# A nanobody against a Marispirochaeta STAS domain-containing protein

The target is a STAS domain-containing protein from Marispirochaeta.

Target sequence: MEEAVLTVPIGTRCVIDTVKDLKSSLLEALNKSSEEVLLDVSQIEEIDTAGIQLFVSLFNEVEKRKIPLKFKGPMNEKVLEQFQLSGVRYGEQING

Starting nanobody: DVQLVESGGGLVQAGGSLGLSCAASGTIGRILAMGWYRQAPGKQREMVATSFSSGRLLYADSAKGRFTISRDNAKNTVYLQMNSLKPEDTAVYYCNYVMVSDDGYLLPYWGQGTQVTVSS

In silico complex, binder last:
């Protein structure tokens, strides 16, 4: 059984002035992992439109690469609200 | 695993009312939120109403004043009362539960959808 689950911490802020560094870290994780990427969203306290768009780009990228992506929760209620209002999928399969 | 079953959809005239329900069964983890989304033909799925585990309620602007979300935690069931329905409310309505598994994964679950059609 593969045990190489790469956990990528998102940190506390997923916003316009942090998304470039976050994107770089996520791409590095995707390049290193052939098995699964686990995003730790449990520490996020702040997310803006740029942060939401980072997640949209990530979902598109993992679909292209066929790499399983999962979220480690829980998710802060304020952050969860932003995902729900935006309509962006999170931690769900793309098959609709 | 978790299964969600919606019921209560149908055809109704503008100005009318419908009540939707969604029961969850299976291995129910820690629930963070229960809610309702809808998707009209050619449009993206949108949030309609959410009941957070804290007790806080969130409504889309299009639903405020007309729709009421409620829940029965003992039955793992969420409800949506829709009043003053308009033709633009026509859509497939999906219930959504957001849970955290024992292993710590954040897992959204979706129902199969129930059609609501509002005629003029």

All structures and binding outcomes here are computed predictions, with no measured affinities behind them.

## CDR1 and CDR3

Round 1 replaces L with F at position 32 in the binder's CDR1 (numbering each chain sequentially), giving a much poorer predicted binder. L32 rests against target P74, whereas the variant cannot be placed reliably. The ring may be too bulky here, and the starting design remains the baseline.

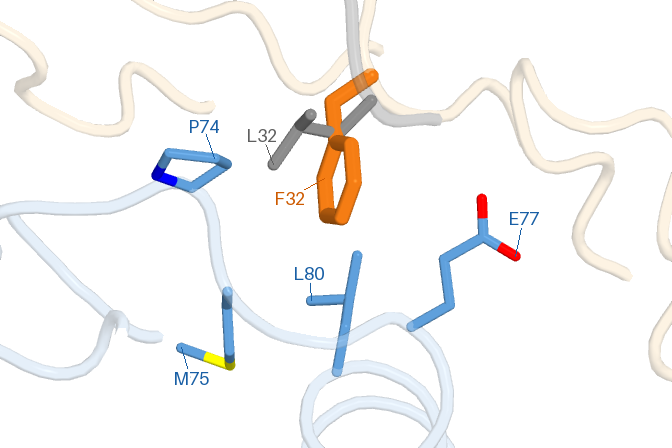
L to F at position 32 near target P74, M75 and L80, with the old side chain gray, the new one orange and target residues blue. In every panel, a dashed line is a polar contact in that particular model; the text follows the consensus of the predictions, so the two can differ.

Round 2 changes N to H at position 96 and G to Q at position 104, both in CDR3. Predicted binding is about the same. H96 turns a glancing contact with target Q84 into a hydrogen bond, and Q104 keeps the backbone hydrogen bond to target G73. Neither replacement is kept.

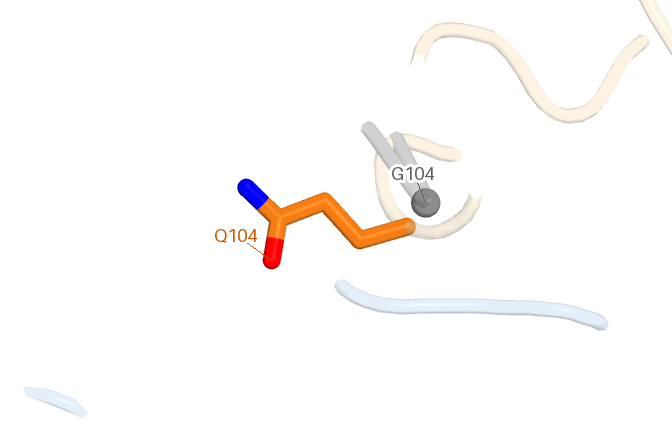
G to Q at position 104, with no target residue close enough to draw.

## CDR2 and the target helix

Round 3 pairs F to E at position 52 in CDR2 with Y to P at position 105 in CDR3. The result is a far poorer predicted binder, with no dependable pose. F52 lies across target E77, L80 and E81, where a carboxylate would probably be repelled. Proline also removes the ring that meets target L38 and K70, so either replacement could be responsible.

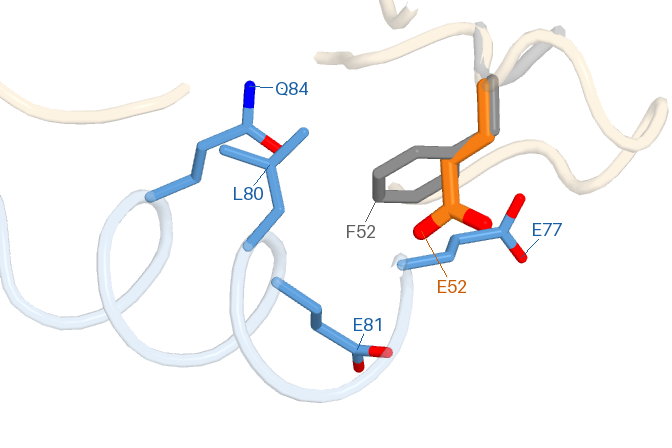
F to E at position 52, overlaid on the baseline pose beside target E77, L80 and E81.

In round 4, F to R at position 52 and R to P at position 56 also make a much poorer predicted binder. Arginine might seem suited to this acidic helix, but the pair gives up both the F52 ring and the salt bridges from R56 to target E77 and E81. No convincing complex emerges.

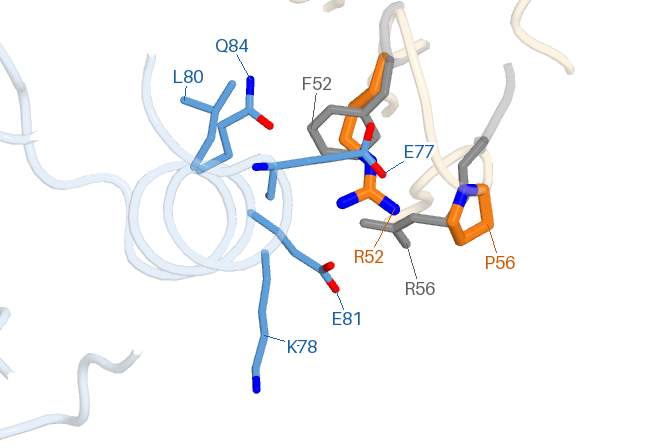
F to R at position 52 and R to P at position 56, overlaid on the baseline pose near target E77, L80 and E81.

Round 5 tries F to H at position 52 with L to K at position 58. Again the variant is a far poorer predicted binder, and its placement is uncertain. L58 normally meets target E81 and L85, so two hydrophobic contacts with the helix turn polar at once, which may be the problem.

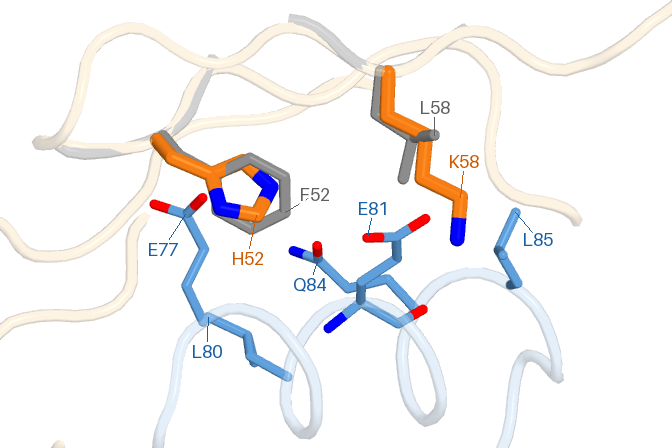
F to H at position 52 and L to K at position 58, overlaid on the baseline pose along target E77, L80, E81 and L85.

Round 6 combines F to N at position 52 with V to H at position 98 in CDR3, yielding a poorer predicted binder. N52 hydrogen-bonds to target E81 and Q84 but loses L80. H98 keeps valine's contacts with target L80 and Y90 and adds a hydrogen bond to the latter. The new polar bonds apparently do not repay the loss of hydrophobic side chains.

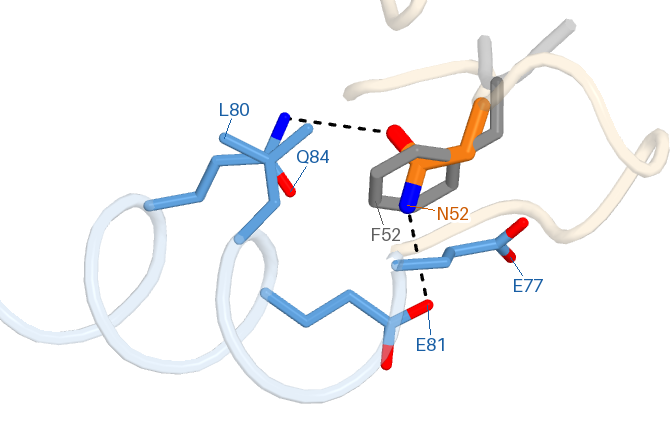
F to N at position 52 among target E77, L80, E81 and Q84.

Round 7 revisits L to K at position 58, now with G to Y at position 104, and gives a comparable predicted binder. K58 still lies against target E81 and L85 and adds a salt bridge to E81, while Y104 reaches target L38 and K72. The baseline stays, but this tolerance of lysine points to H52 as the likelier cause in round 5.

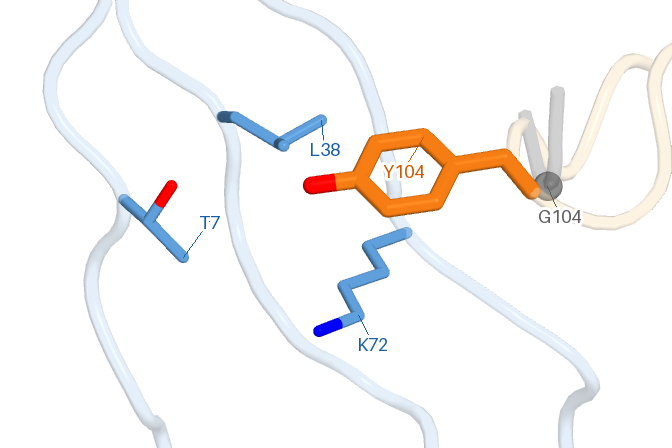
G to Y at position 104 beside target T7, L38 and K72.

## Around target F71 to M75

Round 8 changes L to Q at position 32 and produces a better predicted binder. Glutamine preserves the contact with target P74 and adds a hydrogen bond to the backbone of target M75, although binder V98 loses touch with target L80. A flexible amide that can satisfy the loop's backbone plausibly explains the gain. Q32 enters the baseline.

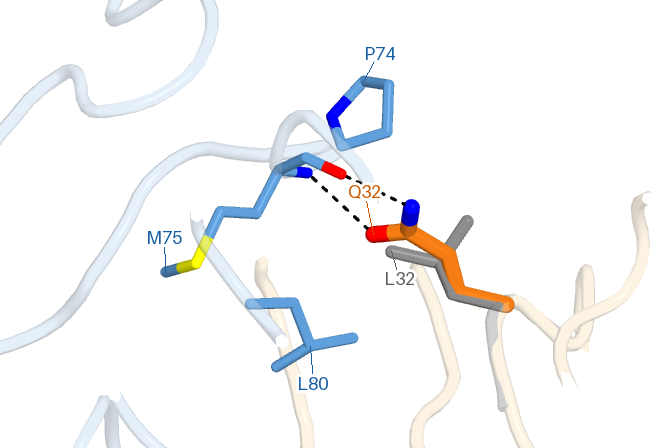
L to Q at position 32 beside target P74, M75 and L80.

Round 9 makes two CDR3 replacements, G to D at position 104 and L to R at position 106. This is a much poorer predicted binder. The pose shifts, the backbone bonds to target G73 and F71 disappear, and R106 only grazes target F71. Leucine sits against target F71 and M75, a nonpolar site that probably suits a long, charged side chain badly.

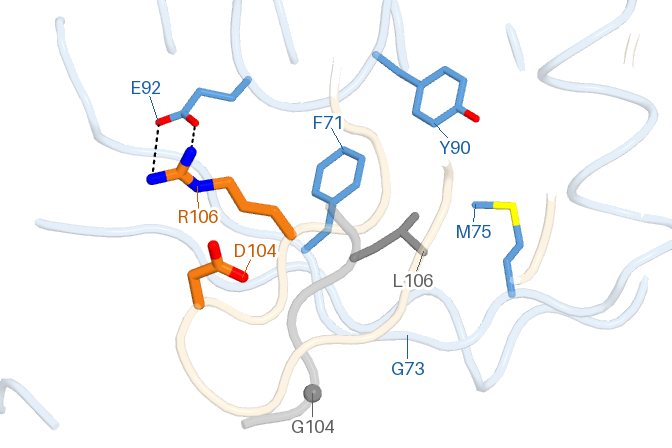
L to R at position 106 and G to D at position 104, with target F71, G73, M75 and Y90.

With L to I at position 106 and L to F at position 107, round 10 leaves predicted binding essentially unchanged. I106 retains the backbone bond to target F71 and the packing against F71 and M75, as one might expect of a similar aliphatic residue. F107 meets target K70 instead of I94. Neither is carried forward.

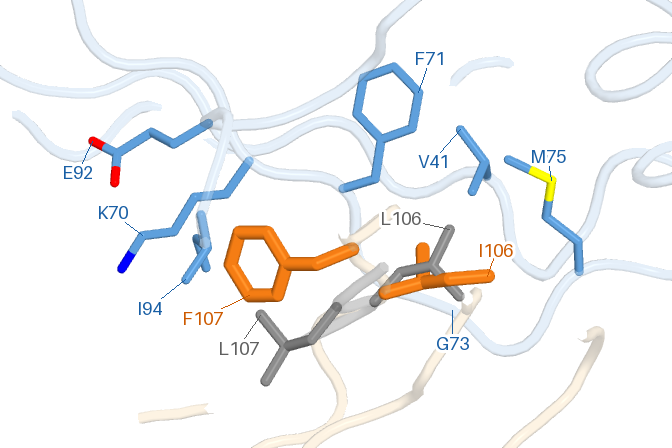
L to I at position 106 and L to F at position 107, with target K70, F71, M75 and I94.

## CDR1, CDR3 and the target's C-terminal strand

Round 11 changes Q to Y at position 32 and Y to L at position 109 in CDR3, making a poorer predicted binder. Y32 still touches target P74 but lacks the hydrogen bond to M75, and L109 gives up tyrosine's contact with target I94. Either loss could matter.

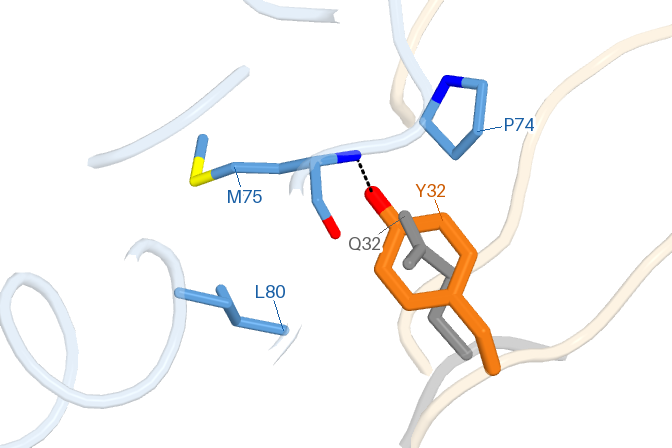
Q to Y at position 32 near target P74, M75 and L80.

Round 12 changes R to L at position 30 in CDR1 and Y to V at position 109, making a better predicted binder. L30 drops arginine's contact with target P74, while V109 holds on to target I94. Elsewhere, Q32 settles against target M75 and V98 regains target L80. Valine's preference for extended backbone may help, but the two effects cannot be separated. Both replacements join the baseline.

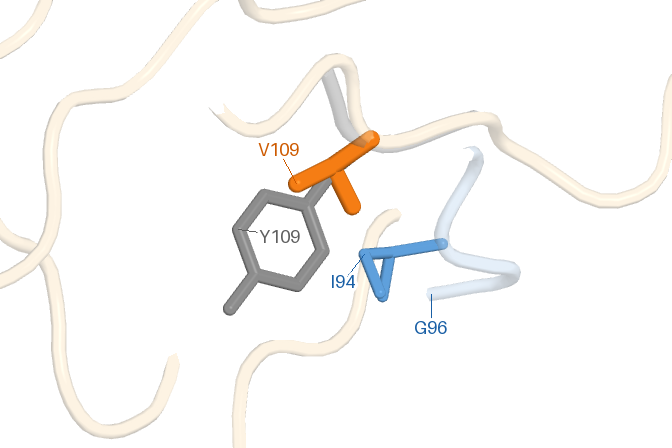
Y to V at position 109 beside target I94 and G96.

In round 13, N to D at position 96 alone gives a poorer predicted binder. Both side chains only brush target Q84, but V98, L107 and P108 lose contacts with target Y90, I94 and Q93, respectively. Framework R45 also comes close to the like-charged target R89. An unpaired negative charge may be unsettling this side of the interface.

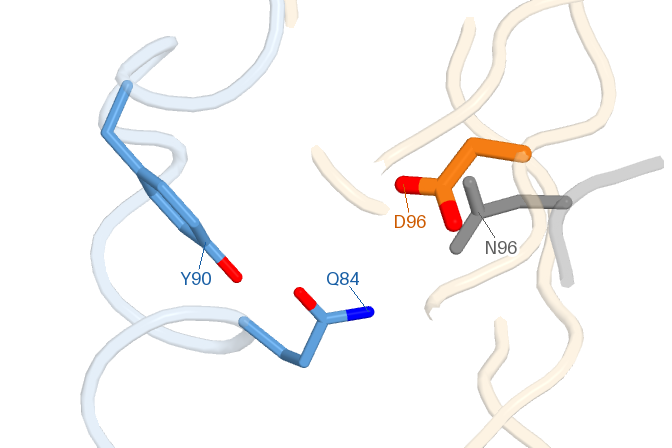
N to D at position 96 near target Q84 and Y90.

Round 14 brings G to N at position 104 and P to V at position 108, and the variant is a better predicted binder. N104 keeps the backbone bond to target G73. V108 keeps the one to target I94, and both V108 and L106 gain backbone bonds to target E92. Unlike proline, valine has a backbone NH to donate, so fuller strand pairing is a likely explanation, though V108 is never tested alone. Both are carried forward.

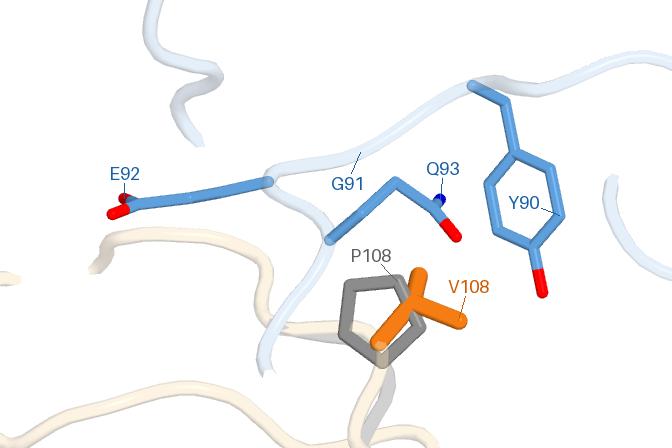
P to V at position 108 alongside target Y90, G91, E92 and Q93.

## Side chains across CDR2 and CDR3

Round 15 couples N to E at position 96 with L to Y at position 106, giving a far poorer predicted binder. The contacts do not readily explain this: E96 hydrogen-bonds to target Q84 and Y90, and Y106 keeps its backbone bonds while touching more of the target loop. Burying a charge or crowding in a ring might outweigh those additions.

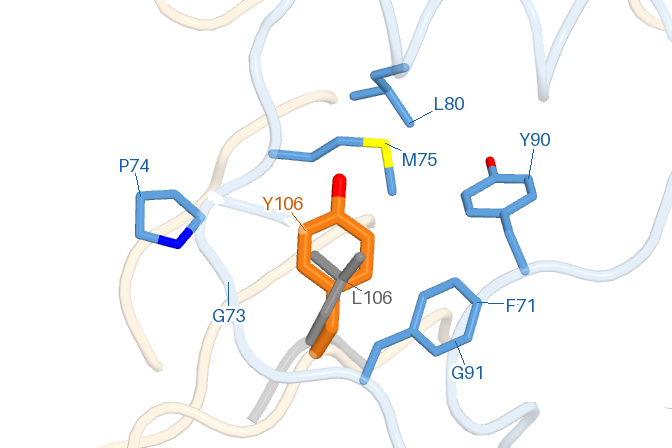
L to Y at position 106 among target F71, P74, M75 and Y90.

Round 16, S to L at position 53 in CDR2, gives an equivalent predicted binder and is not retained. Either residue makes only marginal contact with target E77, so the larger side chain seems to have little to grip.

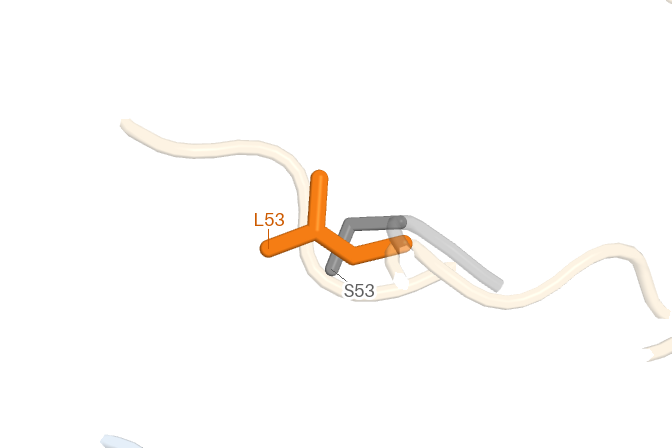
S to L at position 53, with no target residue near enough to show.

Round 17 changes T to V at position 50 in CDR2 and L to E at position 106. A poorer predicted binder results. Lacking the hydroxyl, V50 touches target Q84 without a hydrogen bond. E106 bonds to the backbone of target M75 but gives up packing against M75 and Y90. Both replacements may contribute.

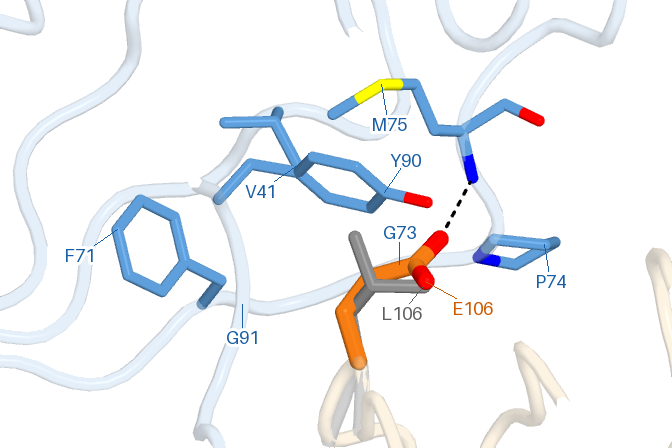
L to E at position 106 among target F71, G73, M75 and Y90.

After N to D at position 104 in round 18, predicted binding is much the same, and N104 stays. The bond to target G73 survives, presumably because it uses only backbone. Although the baseline has since changed, this suggests that R106 is the main difficulty in round 9.

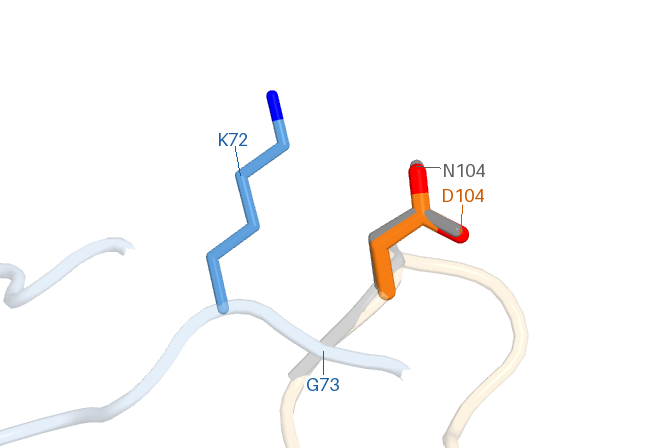
N to D at position 104 beside target K72 and G73.

Round 19 changes Y to M at position 105 and yields a similar predicted binder, so Y105 stays. Methionine keeps the contact with target L38 and loses K70, suggesting that the ring is dispensable.

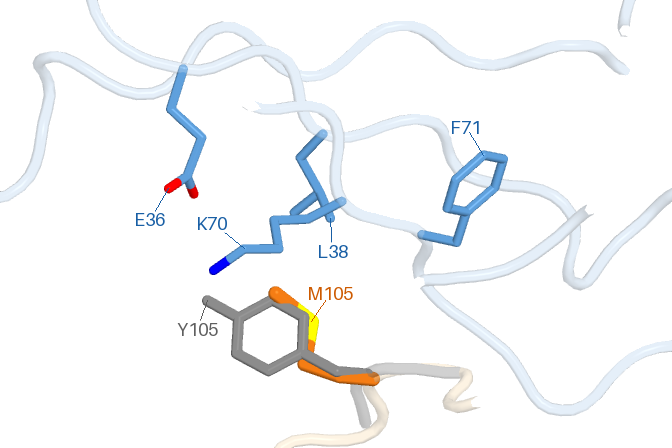
Y to M at position 105 near target E36, L38, K70 and F71.

## The whole interface

The best design comes from round 14 and is a far better predicted binder than the start. It carries L30, Q32, N104, V108 and V109.

Final sequence: DVQLVESGGGLVQAGGSLGLSCAASGTIGLIQAMGWYRQAPGKQREMVATSFSSGRLLYADSAKGRFTISRDNAKNTVYLQMNSLKPEDTAVYYCNYVMVSDDNYLLVVWGQGTQVTVSS

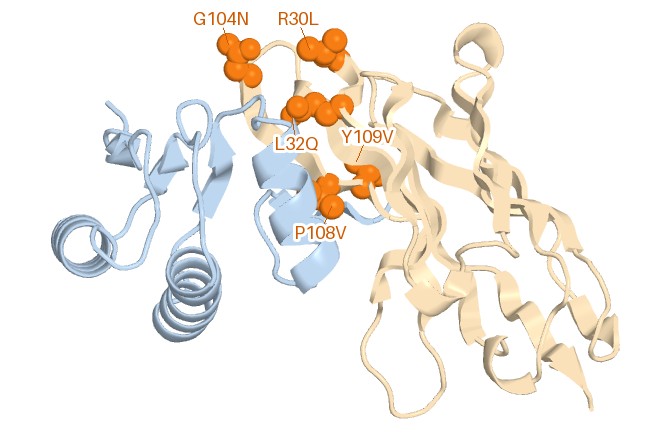
The final complex, with the target pale blue, the binder pale orange and side chains that differ from the start as orange spheres.

The predictions favor a CDR3 that pairs its backbone with target F71, G73, E92 and I94, continued by framework W110 against target I94 and G96. Valines fit at binder positions 108 and 109, and position 106 prefers leucine or isoleucine against target F71 and M75. Position 104 accepts varied side chains, and 105 accepts methionine.

Along the target helix, the favored binder keeps F52 over target L80, R56 paired with target E77 and E81, and T50 bonded to target Q84. In CDR1, glutamine at position 32 suits the backbone of target M75.

The predictions argue against aromatic rings at binder position 32, acids at 96, polar replacements for F52, and charged residues or tyrosine at 106, although much of that evidence comes from paired replacements.